# Swapping side chains in an antibody against tubulin-specific chaperone A

A glutamate on a helix, about a turn from a pair of methionines, marked the site on flowering-plant tubulin-specific chaperone A where this antibody Fv sat. All complexes here were modeled, and all binding outcomes predicted from them rather than measured.

Target: MATLRNLKIKTSTCKRIVKELRSYEKEVEKEAAKTANMKENGADPYDLKQQENVLAESRMMVPDCHKRLETALADLKATLVL

Starting antibody: VH: EVQLVQSGAEVKKPGASVKVSCKASGYTFTDHFMHWVRQAPGQGLEWIGYIFAGKGMTTYRRKFQGRVTMTADTSTSTVYMELSSLRSEDTAVYYCARDGLGTYRREFAYWGQGTLVTVSS VL: DVQVTQSPSSLSASVGDRVTITCRSSQSLEDFFGILPLSWYLHKPGKAPQLLIYEADIRESGVPDRFSGSGSGTDFTLTISSLQPEDFATYYCQQSRKYPLTFGQGTKVEIK

Computed backbone of the complex, before any changes:
């Protein structure tokens, strides 16, 4: 297994996590606006509860992606030093 | 290798509850969504909801809200789906399924073998 | 809710035939970054479903390259370039852009 191949794999992992992070950041924005609109318009309580869960999903994934990115970057940096 | 192994078939009467288990192996259990999908006889696939074990977070399809509860035991890497107030329409094969590599992590890359739940008088 | 509708409901074909199945969603599945979260599954009686394609055109690992997907907006296609005996099954599309996650009604492919 070549060192260059390992660097390419670890770089791709970081890039994938950044793409995930950007997608979830956008989803947080959209789902928060939808939730606010549903509250303003007096949406059905079950529909609002479901939407609040969807928003919570998106919000949870942002810091999880940050943590995963930090780990992946540290692993990439460690590979470069060796 | 990712494996999802479900509990065995169940026969229930209307009004009862059923609790189906799904034991996961081959991956970091707390990093993935576990979905439940069912198929009634002669019908297509129907999504029920998910649990994210890492945060204990659940989302349920509206028609199951109030009747379904999903839990996880991280020490055994096992997800449970409990469906209460059973009706004959709940007769189906129930599958657990883990998320894949898609950007939204909402496709089902790995599936359990299925659990037949039969509801009859 | 986003509805997805498959066509045809069933078909019969011979080994070696090219098979095309379509899936149409009731609203665009495209996200802000151009992602199309539409997946295809193969399902045989007594077996678990198997993921074939995700994000409209990405083949899942281990899936033969005779399976391919394409699409945009609301219209999506699964193509089997040369049907094999093991490909007889029911095929489902599934959208994952919005909750609830929804499946097409299925397309049964019968091999002669």
């Amino acid at each position: 297994m070549a060192t260059l191949r390992n660097l390419k794999i670890k770089t791709s992992t970081c890039k994938r996590i950044v793409k995930e992070l950007r997608s979830y950041e956008k989803e947080v924005e959209k789902e928060a606006a939808k939730t606010a609109n549903m509250k303003e318009n007096g949406a059905d309580p079950y529909d609002l509860k479901q939407q609040e869960n969807v928003l919570a999903e998106s919000r949870m994934m942002v810091p999880d992606c940050h943590k995963r990115l930090e780990t992946a970057l540290a692993d990439l940096k460690a590979t470069l030093v060796l | 290798e990712v494996q999802l192994v479900q509990s065995g078939a169940e026969v229930k009467k209307p009004g009862a509850s059923v609790k189906v288990s799904c034991k996961a192996s081959g991956y970091t259990f707390t990093d993935h969504f576990m979905h439940w999908v069912r198929q009634a006889p002669g019908q297509g696939l129907e999504w029920i909801g998910y649990i994210f074990a890492g945060k204990g977070m659940t989302t349920y399809r509206r028609k199951f809200q109030g009747r379904v509860t999903m839990t996880a035991d991280t020490s055994t890497s096992t997800v449970y789906m409990e469906l209460s107030s059973l009706r004959s329409e709940d007769t189906a094969v129930y599958y657990c399924a883990r998320d894949g590599l898609g950007t939204y992590r909402r496709e089902f890359a790995y599936w359990g073998q299925g659990t037949l739940v039969t509801v009859s008088s | 809710d986003v509805q997805v509708t498959q066509s045809p409901s069933s078909l019969s074909a011979s080994v070696g035939d090219r098979v095309t199945i379509t899936c149409r969603s009731s609203q665009s599945l495209e996200d802000f970054f151009g992602i199309l979260p539409l997946s295809w599954y193969l399902h045989k009686p007594g077996k678990a479903p198997q993921l074939l394609i995700y994000e409209a055109d990405i083949r899942e690992s281990g899936v033969p390259d005779r399976f391919s997907g394409s699409g945009s907006g609301t219209d999506f296609t699964l193509t089997i370039s040369s049907l094999q005996p093991e490909d007889f099954a029911t095929y489902y599309c599934q959208q994952s852009r919005k909750y609830p996650l929804t499946f097409g009604q299925g397309t049964k492919v019968e091999i002669k």

Numbering runs sequentially along each chain, following no antibody scheme. Initially, the target's glutamate, E57, formed hydrogen bonds with heavy Y50 and light Y99 and a salt bridge with heavy R106. Heavy CDR-H2 covered target M60, while light CDR-L1 lay against target R22, S23 and K26. Each variant was made from, and compared with, the best design so far, called the template.

## Heavy F52V / light F33Y

Following these swaps, predicted binding was essentially unaltered. In CDR-H2, the smaller heavy V52 still reached target M60, though heavy M57 left target E57. Light Y33 kept target R22 and S23 but lost K26. The starting design remained the template.

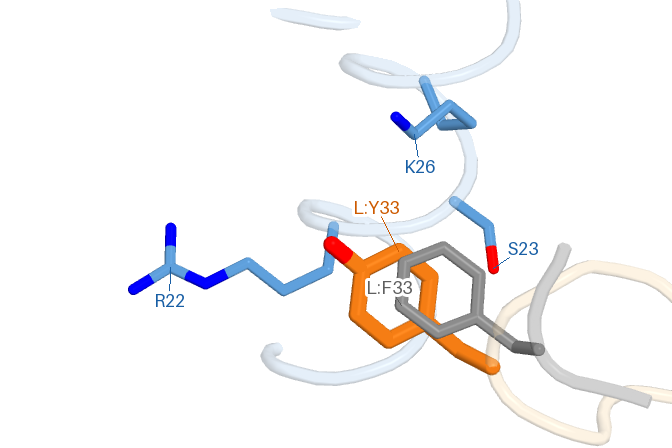
Light F33Y is shown with target R22, S23 and K26, with the old side chain gray, the new one orange and target residues blue. Dashes in these pictures mark polar contacts in a single prediction; only those that persist from model to model count as bonds in the text.

## Heavy F52M / light F33Y

After this pair, the antibody showed a loss in predicted affinity. Heavy M52 lay on target M60, and the other contacts changed as in the previous variant. Methionine therefore seemed less suitable than valine here, for reasons the contacts did not reveal.

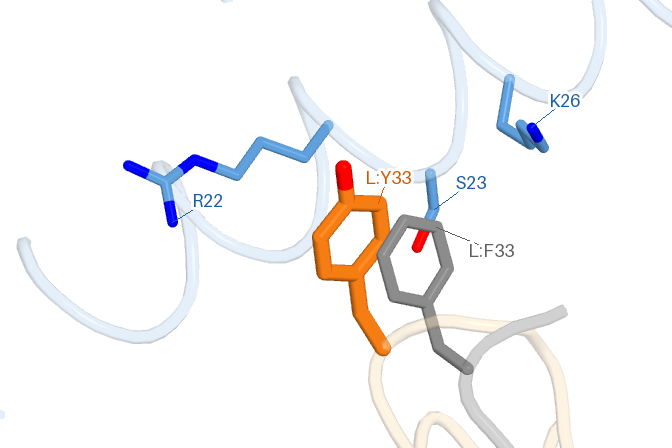
Light F33Y appears beside target R22, S23 and K26.

## Heavy R105T / light F33L

With these swaps in place, predicted binding rose. In CDR-H3, heavy R105 had touched target M61 but sat near the similarly positive R68; threonine made no lasting contact. The antibody shifted, bringing light L33 against target E20 and Y24. Heavy T58 and T59 gained hydrogen bonds to target K49 and N53, respectively, while heavy Y104 lost its backbone bond to target Y24.

Relief of charge repulsion may have helped, but neither swap was tested alone. This variant became the template.

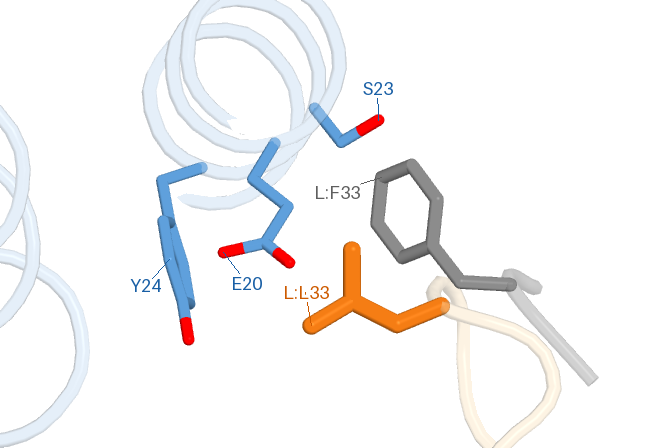
Light F33L is shown with target E20, S23 and Y24, the old antibody overlaid on the new pose.

## Heavy K55V

For this CDR-H2 swap, the computed verdict was neutral. Lysine had rested on target M60, which the shorter valine did not hold, and heavy T58 lost its hydrogen bond to target K49. Both contacts seemed dispensable, and the template stood.

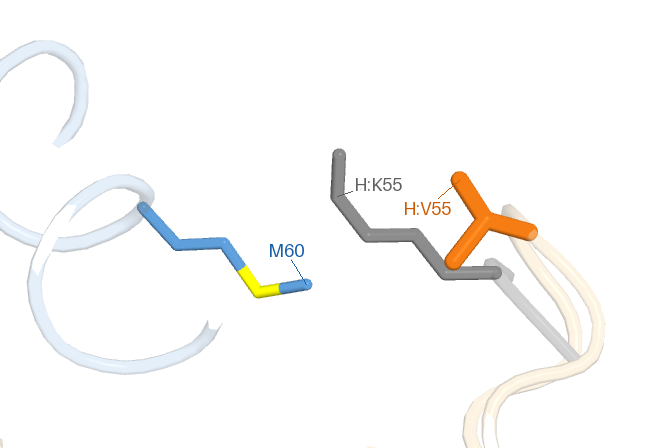
Heavy K55V appears with target M60.

## Heavy K55Q / light L33K

Following these swaps, modeled binding was about the same. Heavy Q55 preserved the contact with target M60. Light K33 left target E20 but stayed against Y24 and hydrogen-bonded to it. Polar groups must shed water to pair up, which may explain why the added bond did not displace the template.

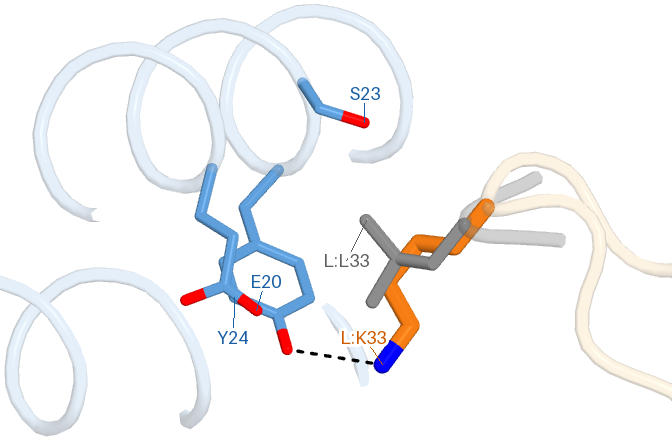
Light L33K is shown with target E20, S23 and Y24.

## Heavy F52V/T103N

After these swaps, expected affinity dropped below the template's. In CDR-H3, heavy N103 settled against target M61, which threonine had only grazed. Heavy V52, however, lost target M60, and the bond from heavy T58 to target K49 disappeared. Valine had been tolerated earlier while still reaching M60, so losing that contact was a plausible cost, although asparagine could also have been responsible.

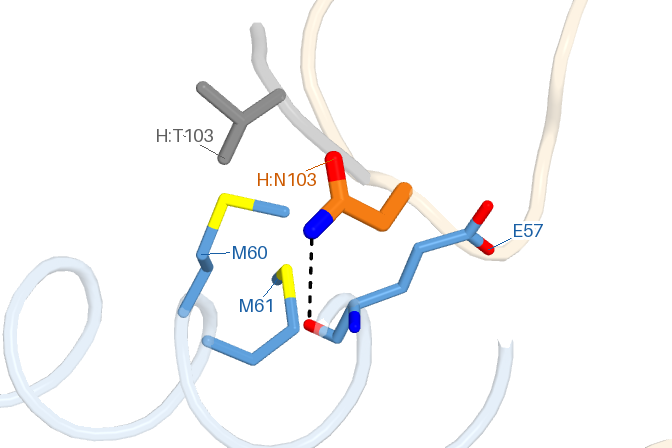
Heavy T103N appears with target E57, M60 and M61, the old antibody overlaid on the new pose.

## Heavy T58R / light Y99L

With this pair in place, predicted binding fell. Heavy R58 kept the backbone bond to target N53 but lost the bond to K49, an unpromising partner for another positive side chain. In CDR-L3, light Y99 had lain across target Q50, V54 and E57 and hydrogen-bonded to the glutamate; leucine merely brushed Q50. Either swap could have hurt.

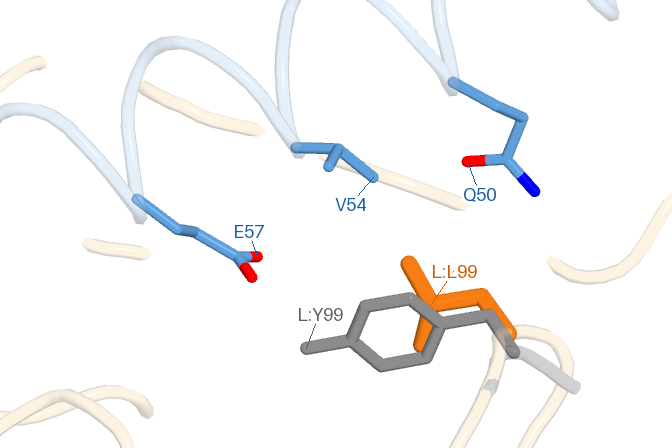
Light Y99L is shown with target Q50, V54 and E57.

## Light Y99F

For this swap alone, the computed verdict was unfavorable. Phenylalanine is tyrosine without its hydroxyl. Its ring still met target E57, but the hydrogen bond and the contacts with Q50 and V54 vanished. The hydroxyl probably both engaged the carboxylate and positioned the ring.

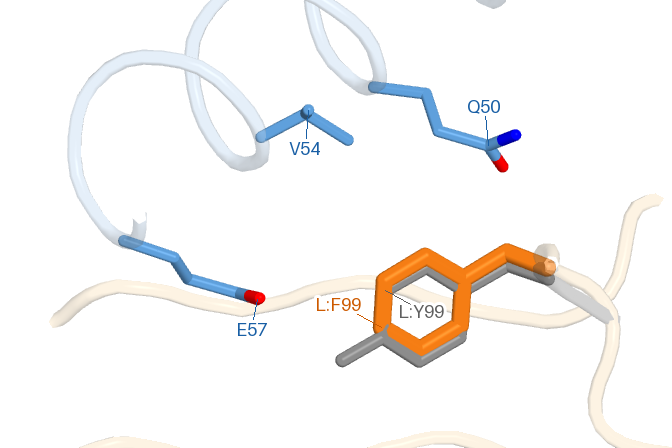
Light Y99F appears with target Q50, V54 and E57.

## Heavy T103I/Y104W

Following these CDR-H3 swaps, predicted binding hardly moved. Heavy I103 leaned on target E57, replacing a faint touch on M61, and heavy W104 met target E27 where tyrosine had met M61. The bulkier side chains apparently traded contacts without net benefit, and neither was kept.

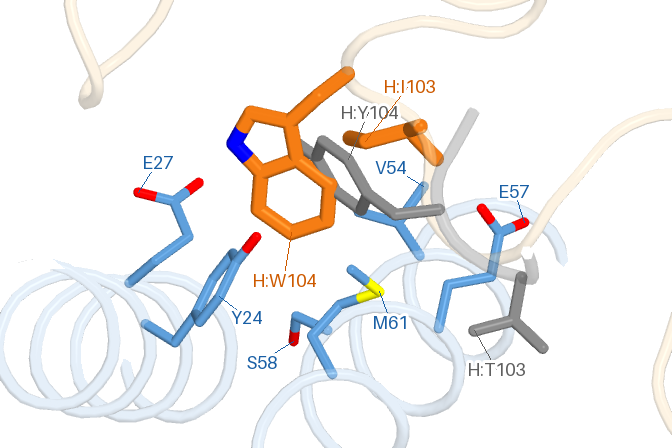
Heavy T103I/Y104W is shown with target residues including E27, E57 and M61, the old antibody overlaid on the new pose.

## Heavy T58E

After this swap, modeled affinity was on a par with the template's. Glutamate turned the hydrogen bond to target K49 into a salt bridge and retained the backbone bond to N53. Water competes well for surface charges, perhaps offsetting the attraction. The template kept its threonine.

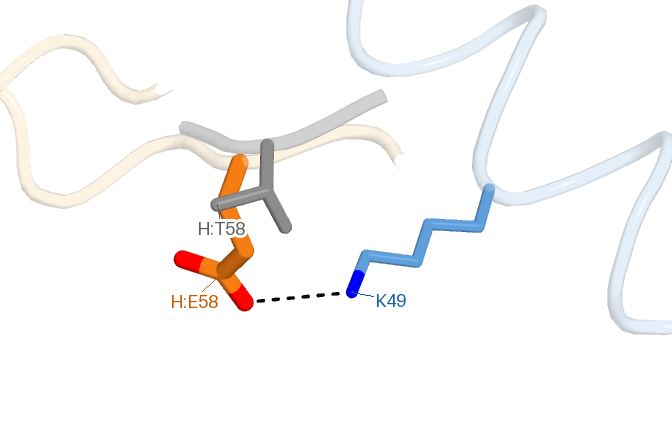
Heavy T58E appears with target K49.

## Light Y99S

With this swap in place, predicted binding fell sharply. The antibody could not be placed reliably, so no new contacts could be read. Serine has a hydroxyl but was presumably too short to reach target E57 or cover Q50 and V54 as tyrosine had.

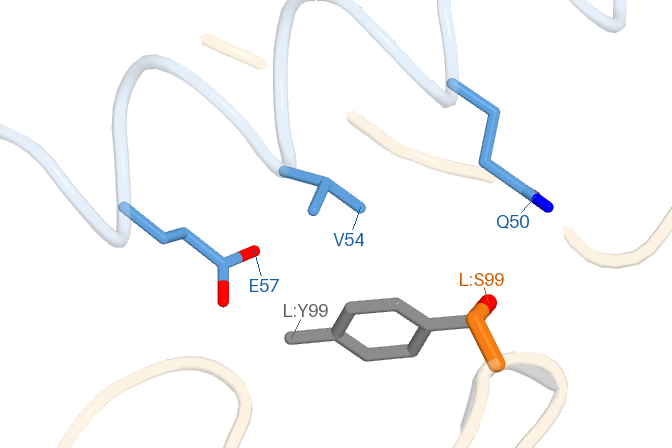
Light Y99S is overlaid on the earlier pose beside target Q50, V54 and E57.

## Light P37K

For this CDR-L1 swap, the computed verdict was favorable. Neither proline nor lysine consistently touched the target, so the contacts did not explain the gain. Replacing a rigid proline may have let the loop settle differently. Light K37 entered the template.

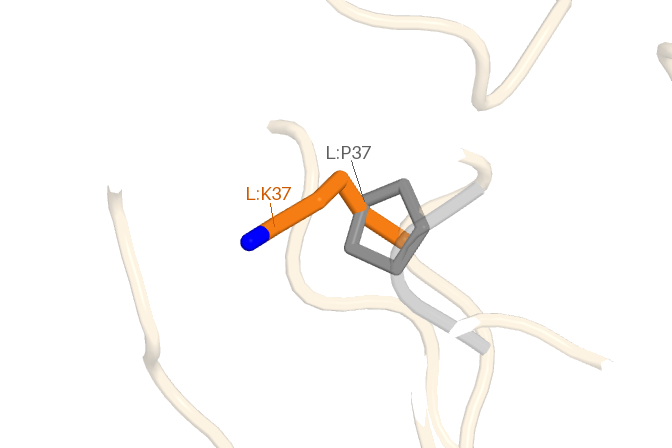
Light P37K is shown with no target residue near enough to draw.

## Heavy G102Q/R106E

Following these CDR-H3 swaps, predicted binding was greatly reduced, and no dependable pose emerged. Heavy R106 had formed a salt bridge with target E57, so glutamate probably replaced attraction with repulsion. Heavy G102 had made no stable contact, but losing glycine's flexibility could also have strained the loop.

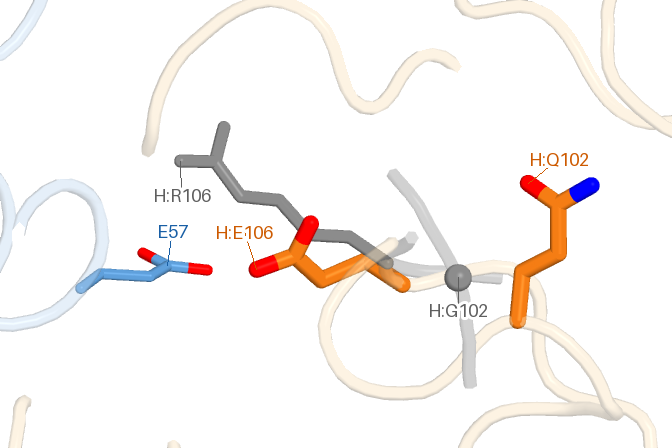
Heavy G102Q/R106E is overlaid on the earlier pose beside target E57.

## Heavy F33W / light Y99W

After these swaps, the antibody lost predicted affinity. In CDR-H1, heavy W33 covered target E57 and M60 as phenylalanine had. Light W99 only skimmed target Q50, V54 and E57 and lacked tyrosine's hydrogen bond. That made the light swap the likelier cause, though it was not isolated.

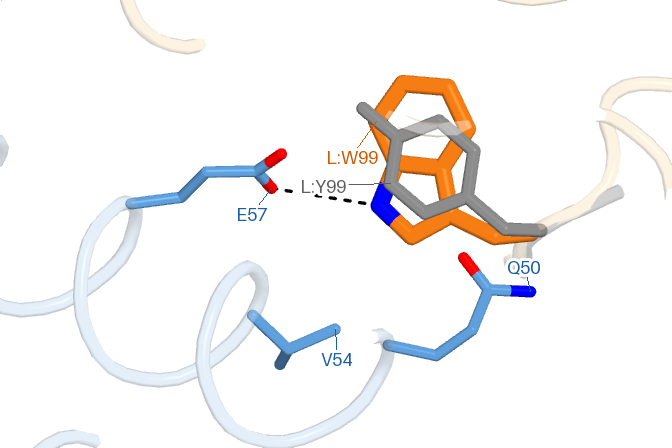
Light Y99W appears with target Q50, V54 and E57.

## Light D31A/L33F

With these CDR-L1 swaps in place, predicted binding rose. Light A31 grazed target S23 and E27, where aspartate had made no lasting contact. The restored light F33 left leucine's partners, target E20 and Y24, for R22, S23 and K26. As the pose shifted, heavy T105 gained a hydrogen bond to target E57, heavy T59 met target Q50, and heavy T103 met target R68. Heavy Y104 left target M61, and light F32 left target Y24.

Removing a negative charge near target E27 may have helped, as may the returning ring. Both swaps were carried forward.

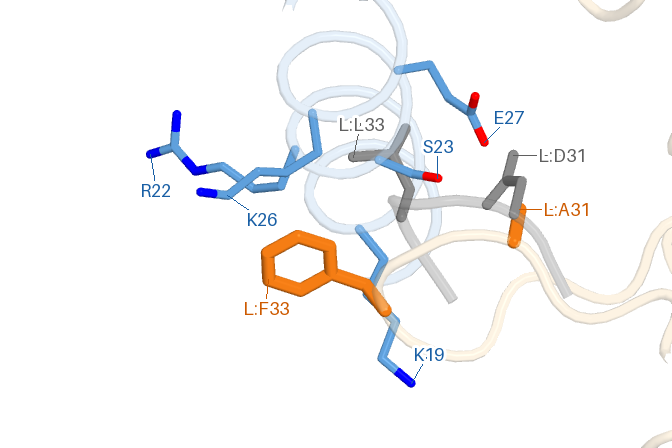
Light D31A/L33F is shown with target K19, R22, S23, K26 and E27, the old antibody overlaid on the new pose.

## Heavy R105T / light D31A/P37K together

The best design overall carried these net swaps and was predicted to bind far better than the start.

Final antibody: VH: EVQLVQSGAEVKKPGASVKVSCKASGYTFTDHFMHWVRQAPGQGLEWIGYIFAGKGMTTYRRKFQGRVTMTADTSTSTVYMELSSLRSEDTAVYYCARDGLGTYTREFAYWGQGTLVTVSS VL: DVQVTQSPSSLSASVGDRVTITCRSSQSLEAFFGILKLSWYLHKPGKAPQLLIYEADIRESGVPDRFSGSGSGTDFTLTISSLQPEDFATYYCQQSRKYPLTFGQGTKVEIK

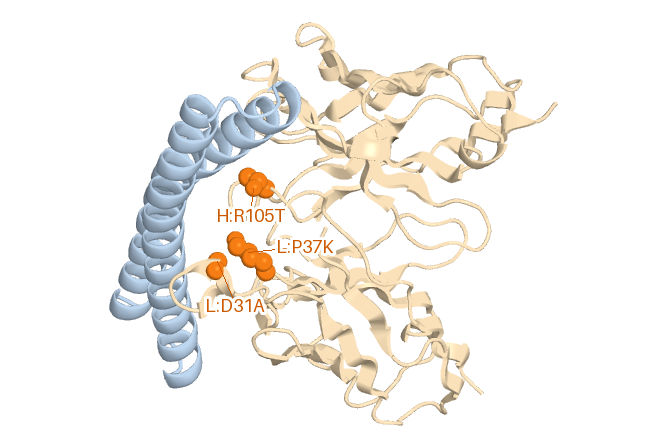
The final complex shows the target in pale blue, the antibody in pale orange, and side chains differing from the start as orange spheres.

In its confidently modeled interface, light K37 now hydrogen-bonded to target Y24. Salt bridges linked light E55 and D57 to target R16, light R97 to target E27, and heavy R62 to target D47.

Above all, the predictions favored partners for target E57: tyrosine at light 99, supplying both ring and hydroxyl, and positive arginine at heavy 106. Around these, they favored phenylalanines at heavy 33 and 52 over target M60, lysine over proline at light 37, and, in combination, small uncharged residues at heavy 105 and light 31 with phenylalanine at light 33. Heavy 55 tolerated both polar and nonpolar replacements. The predictions argued against replacing light Y99 and, less conclusively because the swaps came in pairs, against negative charge facing target E57 or positive charge beside target R68.